Side-chain swaps in a minibinder against FliT

The target is the flagellar protein FliT from a Rhodocyclaceae bacterium, or possibly one domain of it. Its binding site lies mostly along helices and mixes hydrophobic and charged side chains, with a loop at one edge. The binder has 65 residues and meets this site with two helices. All structures and outcomes here come from a predictive model, not from measurement, and real binding may differ.

Target sequence: MPGSDLLHRFEDMATVSRRMVEAAQANAWDELLSLNDDLVRQREAIAALPPTGAAQLPIPQQARIGTLIREMQGHDHRIREVVGPMRDSLRDLLARKDRSLDLDRTYGAFRQSR

Starting binder: MKKKRELRLEYLEAESERLDEKTEEIMESNPNLTESEYIDIADNVLRLFKEFARIVREEMEEEEE

Folding the sequences together gives this model.
């Protein structure tokens, strides 16, 4: 039985968020929503941990958690990049007056999948 | 409609940047974070995923219409 619940929770969260990126990239939106439910449950478990009264975590655990946090921030940015084309593609086409985009004909077909 | 959806995505993008900045400030300004502070950081990060998932769910429901 591992002794650090907080570190294990962050490891699990980072794993789930990585899978969310993979789901978004594969357009597996149902799976992404299911993974988000898992992430919310892990956050609830972290919030339920008893406070340790400002006790310091060992330095290696702090470093590891910091790495995991930055990984999750990167996953959030990656997921938003996937959705960004849905939001920005219309704006890009209207703002790009160069008329050299072959993607214009595929966008104009009212894309339902990619 | 699509305009309302676009405004929600813009709000989420701005909120994501604000929460990322807050997380960075917490981690940089205090080399010895408590478990409570790590919980706050986790909450900020998870909120972004939750709000994104909400938009995805609404997009999927609109496609069914």
């Amino acid at each position: 039985m591992p002794g650090s619940d907080l570190l294990h929770r962050f490891e699990d969260m980072a794993t789930v968020s990585r899978r969310m990126v993979e789901a978004a990239q594969a357009n597996a939106w149902d799976e992404l929503l299911s993974l988000n439910d898992d992430l919310v449950r892990q956050r609830e478990a972290i919030a339920a941990l008893p406070p340790t009264g400002a006790a310091q975590l060992p330095i290696p655990q702090q470093a590891r958690i910091g790495t995991l946090i930055r990984e999750m921030q990167g996953h959030d940015h990656r997921i938003r990049e996937v959705v960004g084309p849905m939001r920005d593609s219309l704006r890009d086409l209207l703002a790009r007056k160069d008329r050299s985009l072959d993607l214009d004909r595929t966008y104009g077909a009212f894309r339902q999948s990619r | 409609m699509k305009k309302k959806r676009e405004l929600r995505l813009e709000y989420l993008e701005a909120e994501s940047e604000r929460l990322d900045e807050k997380t960075e400030e917490i981690m940089e300004s205090n080399p010895n974070l408590t478990e409570s502070e790590y919980i706050d950081i986790a909450d900020n990060v998870l909120r972004l995923f939750k709000e994104f998932a909400r938009i995805v769910r609404e997009e999927m429901e609109e496609e069914e219409e």

Each mutant is made from, and compared with, the best binder so far, called the working design. Every swap is in the binder.

V45I with I55F is likely an improvement. Both sit on the second helix. V45 reaches only the target's M72, whereas isoleucine also meets M13 and I69. F55 finds target V83, where I55 had no steady partner. Either swap may help by covering more hydrophobic surface, and both enter the working design.

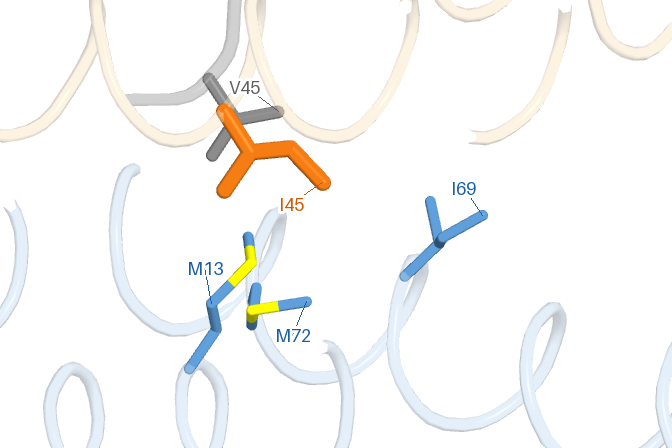
V45I beside target M13, I69 and M72, with the old side chain gray, the new one orange and target residues blue. The close-ups each come from a single predicted structure, whose polar contacts are dashed; the text goes by what most predictions agree on, which may be fewer bonds.

Given S16W and Y38L, the model expects diminished binding. On the first helix, W16 extends from the target's R80 to I79 and V83. On the second, leucine gives up the tyrosine's contacts with target Q62 and I69. The smaller side chain may underfill its site, though the tryptophan could also be responsible.

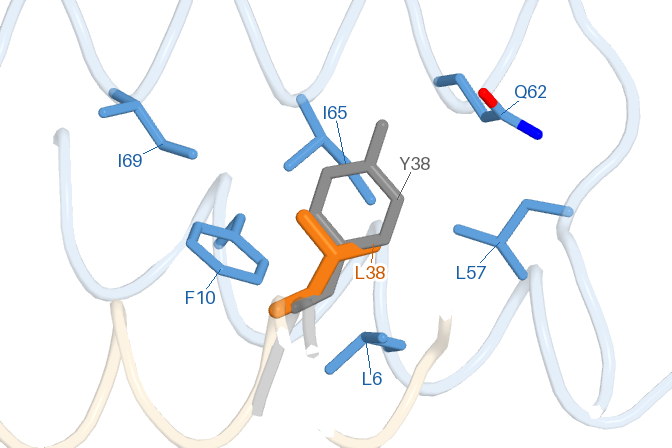
Y38L with target L6, F10, L57, Q62, I65 and I69.

With D43W and K50T in place, the binder is predicted to bind much worse. Previously D43 formed a salt bridge with the target's R43, and K50 grazed N36. The model cannot place the mutant with confidence, so no new contacts are available to explain the result.

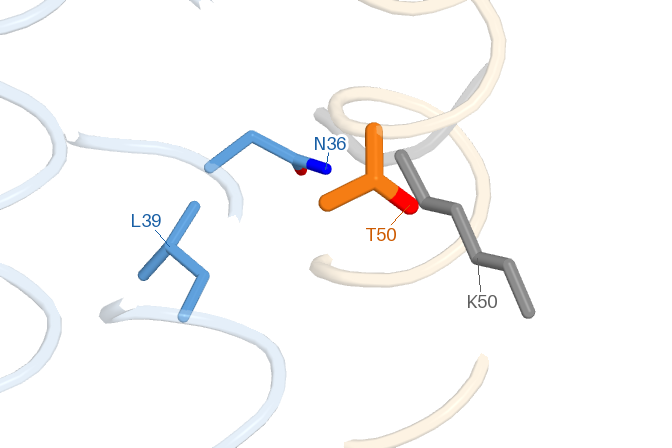
K50T near target N36 and L39, with the mutant laid onto the earlier design's pose.

The model says that E13R, E24L and E35P weaken the interface. Leucine cannot keep the salt bridge from E24 to target R70 or its hydrogen bond to Q73. Proline loses the hydrogen bond from E35 to target T52 and the contact with L6, while R13 only brushes R80. The lost polar pairings are a reasonable explanation.

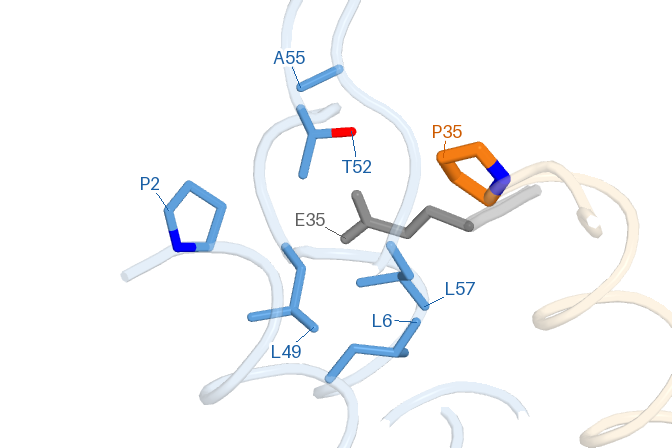
E35P with target L6, L49, T52 and L57.

R5F with D20N is likely a gain. Position 5, early in the first helix, moves from the target's M86 and L90 to R87. D20 paired with target H77 and R80 but lay close to the negative D76; neutral N20 gives up those pairings and hydrogen-bonds to D76 instead. Relief of that repulsion may contribute. Both swaps are kept.

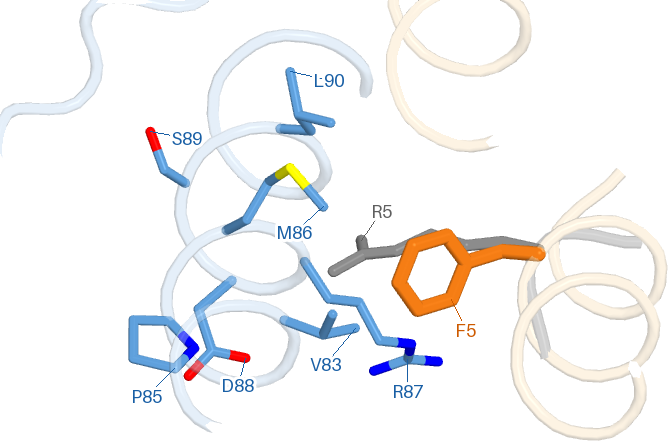
R5F with target M86, R87 and L90.

Given E24D, E35H and E64A, improved binding is expected. D24 keeps the hydrogen bond to target Q73 and makes a salt bridge with R70, as E24 did in an earlier structure. H35 leaves target T52 to lie against L49 and P51, and A64 skims L94. The first helix also gains contacts with target G66, R80 and V83, while the second loses some elsewhere. No swap can take sole credit, and all three are carried forward.

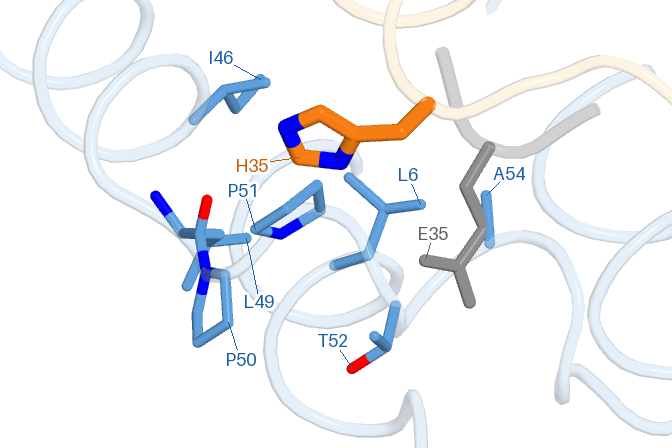
E35H with target L49, P50, P51 and T52.

With D24E, H35E and F55K, the modelled binder holds the target far less well. E24 loses the pairings with target R70 and Q73, E35 only grazes the loop, and K55 abandons V83 and M86. The binder also shifts position. Undoing two earlier swaps and putting a charge by a hydrophobic patch could both contribute.

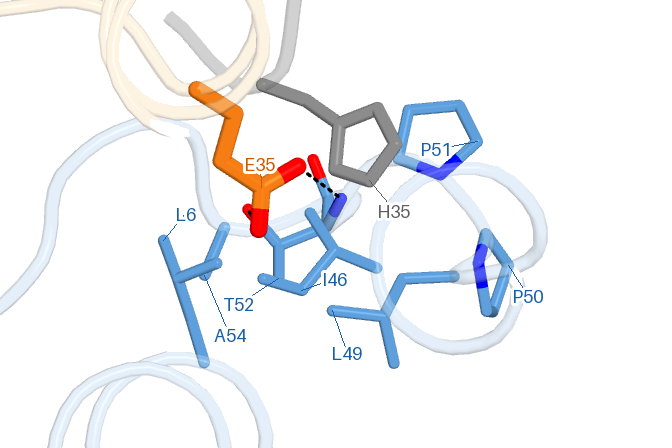
H35E with target L6, L49, P50, P51 and T52.

In the model, D43S and E63A leave the interface about as strong as before. Serine loses the salt bridge to target R43, and alanine touches L94 as the glutamate did. That bridge therefore appears dispensable. The working design is unchanged.

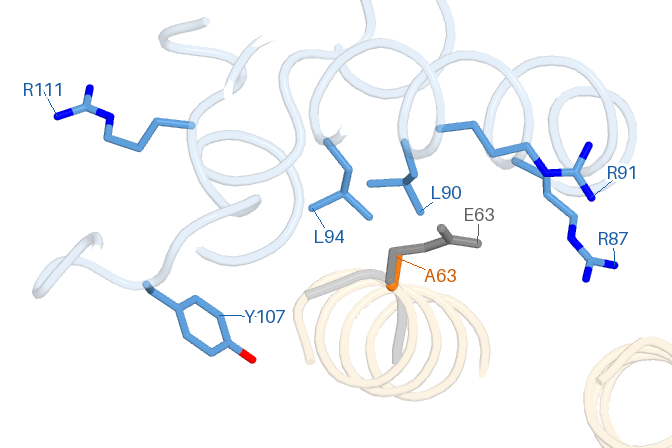
E63A with target L90, R91 and L94.

E13R with Y38F is likely a wash. R13 brings a positive charge near the target's R80, which E13 hardly reached. F38 retains target L6, F10 and I65, trading L57 for G53 and A54. The ring seems to matter more than the tyrosine hydroxyl, but neither swap is kept.

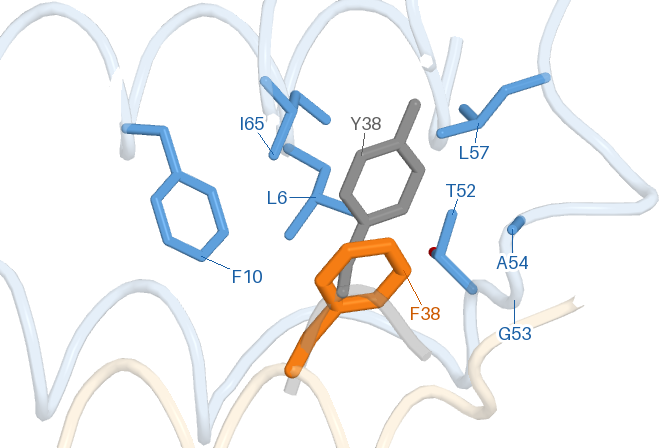
Y38F with target L6, F10, G53, A54, L57 and I65.

Given F5L and L12M, the model expects weaker binding. F5 rested against target V83 and R87, whereas leucine makes only glancing contacts around R87. M12 loses the hold that L12 had on target R80. Together the swaps appear to loosen the first helix.

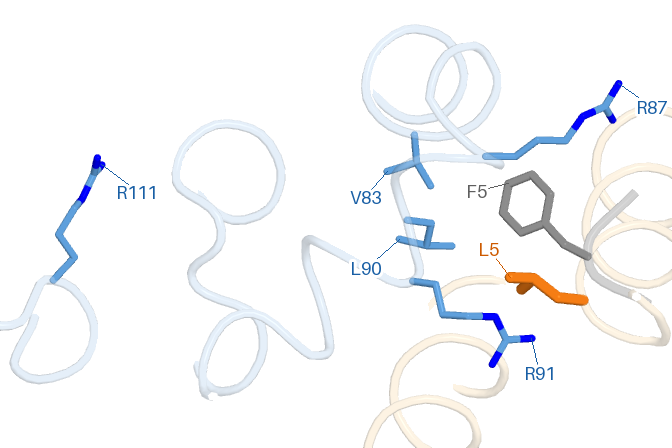
F5L with target V83, R87, L90 and R91.

A binder carrying N20R and F52L is predicted to bind worse. R20 replaces hydrogen bonds to target Q73 and D76 with a salt bridge to D76, but sits near the positive R80. L52 keeps target I79 and loses L32 and R80. Repulsion, reduced packing or both may outweigh the new bridge.

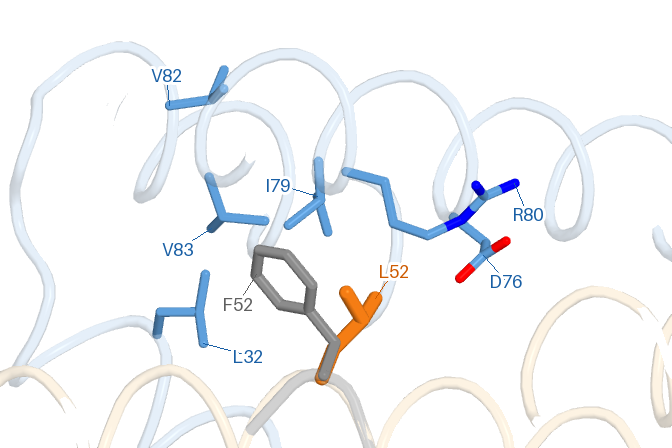
F52L with target L32, I79 and R80.

The model finds that Y38Q, V56A and R57Y weaken the interface. Q38 loses target L57 and I65, and positions 56 and 57 both let go of target L33. Y57 instead reaches target Y107 and R111, hydrogen-bonding to the backbone of Y107. These outlying contacts apparently do not repay the lost hydrophobic ones.

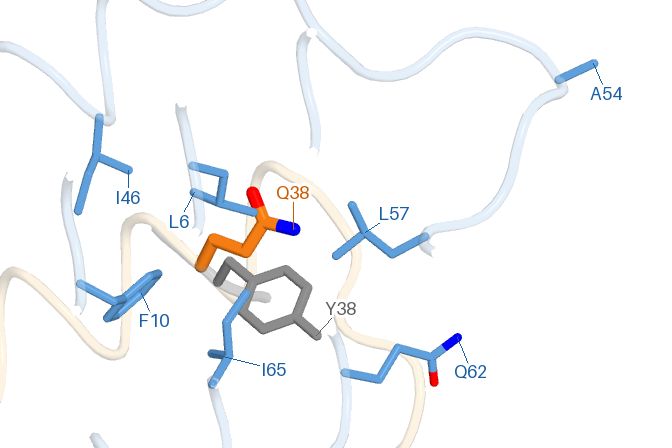
Y38Q with target L6, F10, L57 and I65.

N20P with D43E is likely a major setback. E43 preserves the salt bridge to target R43, but P20 loses the hydrogen bonds to Q73 and D76. Proline also lacks the backbone NH that a helix needs, making it the likelier culprit, although it is not tested alone.

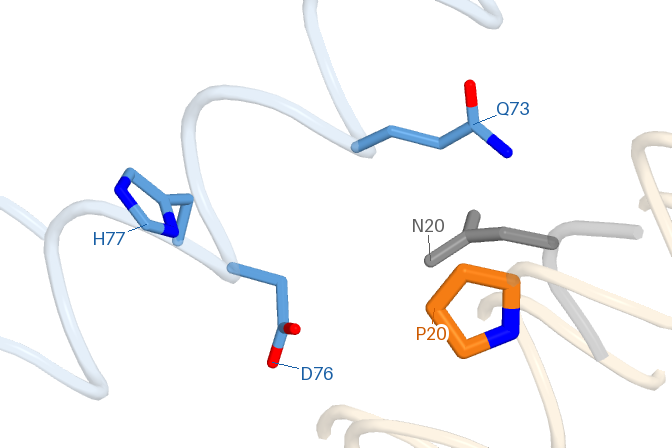
N20P with target Q73, D76 and H77.

Given F5R and F49E, greatly diminished binding is expected. R5 loses target V83 and only skims R87. F49, in the middle of the second helix, filled a pocket formed by target S17, M20, L39, H75, D76 and I79. Glutamate packs against just M20 and L39 and brings its charge near D76, probably a poor fit in both shape and chemistry.

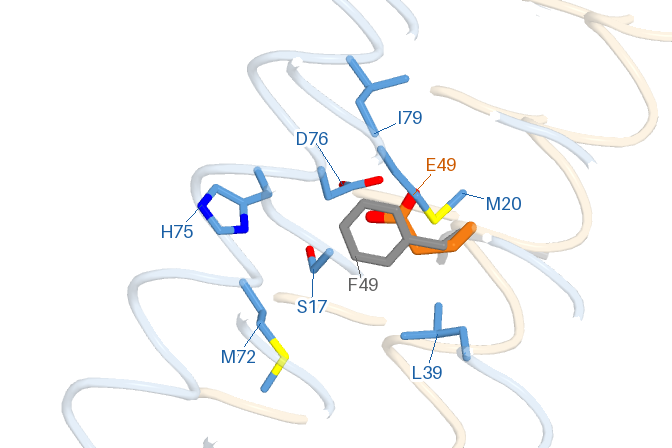
F49E with target S17, M20, L39, H75, D76 and I79.

With I45Y and E63Y, the binder is expected to fare far worse against the target. Y63 stays on target L94, but Y45 leaves the isoleucine's patch of M13, I69 and M72 to hydrogen-bond with Q73, and the binder moves. Tyrosine may be too large and polar for that patch.

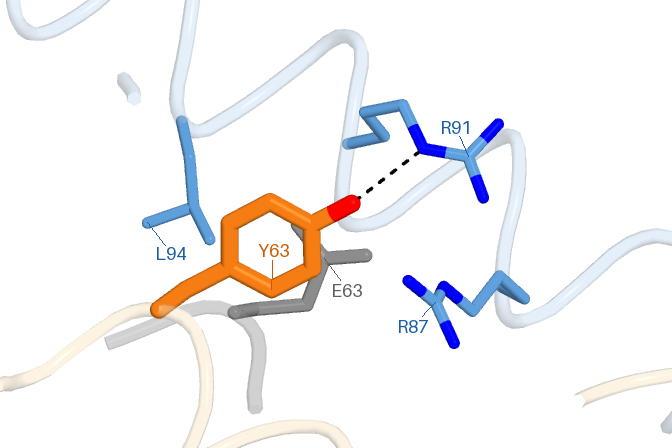
E63Y near target R87, R91 and L94, with the old binder laid onto the new pose.

The model suggests that F5Y, H35I and D43Q leave the strength of the interface intact. Y5 keeps target R87 but not V83, and Q43 loses the salt bridge to R43. I35 moves from target L49 and P51 to T52, A55, Q56 and L57, with a backbone hydrogen bond to A55. Gains and losses may cancel, and the swaps are not adopted.

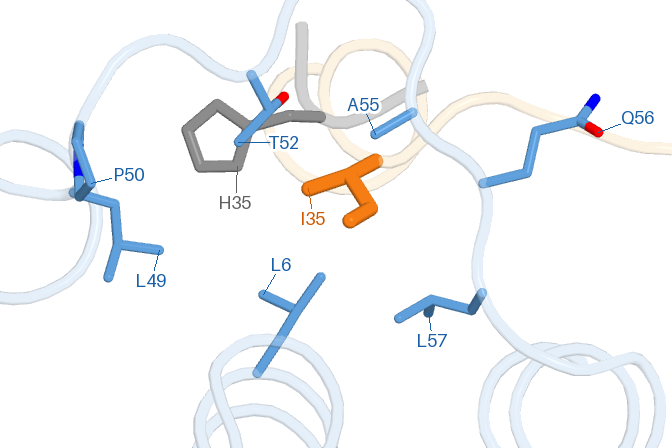
H35I with target L49, T52, A55, Q56 and L57.

F5P with F49V is likely a large step backward. P5 trades target V83 and R87 for L90. V49, like the earlier glutamate, packs only on target M20 and L39. Since valine is uncharged, the pocket seems to need bulk as well as hydrophobicity, though both mutants also alter position 5.

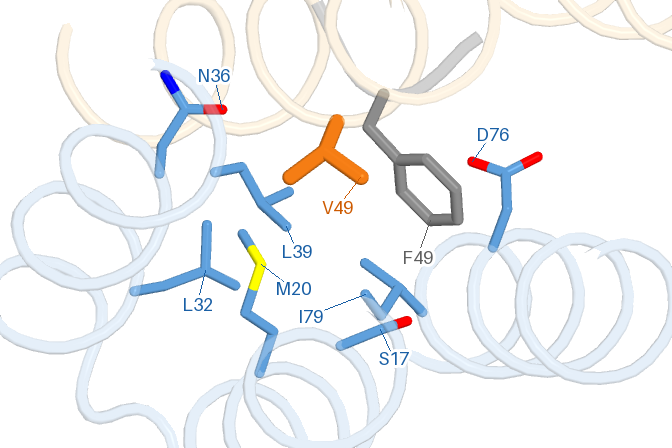
F49V with target S17, M20, L39, D76 and I79.

Given L48F and M60L, the model expects reduced binding. F48 adds target I79 and R80 to the leucine's contact with D76, while position 60 moves from target L90 to W29. The binder's L12 loses target R80, and its I45 loses I69. The larger ring may crowd its neighbors, but the contacts do not settle the cause.

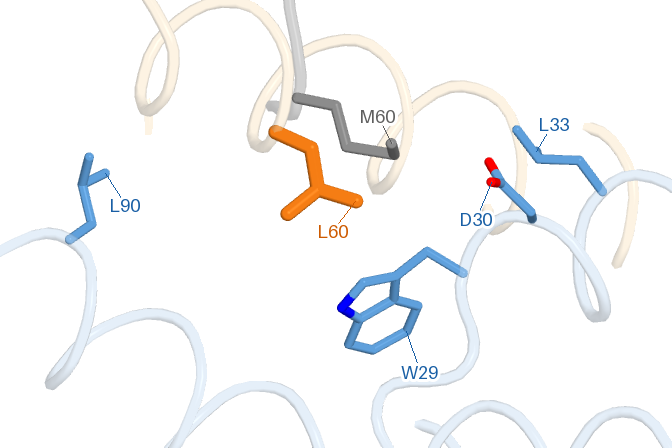
M60L with target W29, L33 and L90.

The best design overall is thus the sixth mutant, carrying R5F, D20N, E24D, E35H, V45I, I55F and E64A. It is predicted to bind far better than the starting binder, and its interface is modelled with confidence.

Final binder: MKKKFELRLEYLEAESERLNEKTDEIMESNPNLTHSEYIDIADNILRLFKEFARFVREEMEEEAE

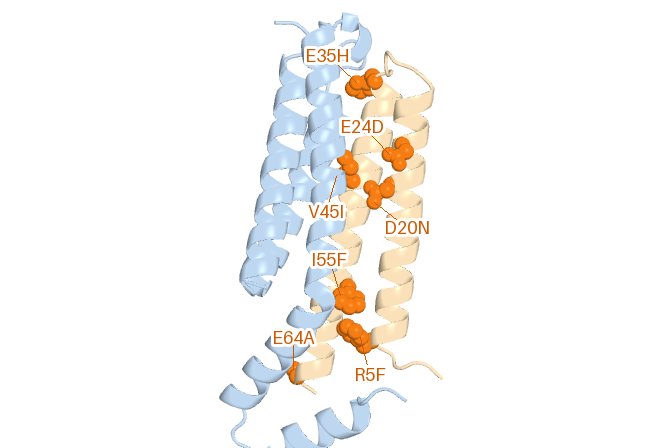
The final complex, with the target pale blue, the binder pale orange and side chains that differ from the start shown as orange spheres.

The predictions favor a hydrophobic second helix whose side chains fit their sites, with the caution that every mutant combines swaps. They favor tyrosine or phenylalanine at binder position 38 against target L6, F10 and I65, and isoleucine at 45 against M13, I69 and M72. Phenylalanine is preferred at 49 in the pocket by target M20 and L39, at 52 against L32 and I79, and at 55 against V83 and M86. On the first helix, they favor an aromatic ring at 5 by target R87, neutral asparagine at 20 between Q73 and D76, and aspartate at 24 by R70.

Binder position 35 appears to accept histidine or isoleucine, and the salt bridge at 43 seems optional. The predictions disfavor shrinking the aromatic side chains, placing charges at 49 or 55, putting tyrosine at 45 and introducing proline into either helix.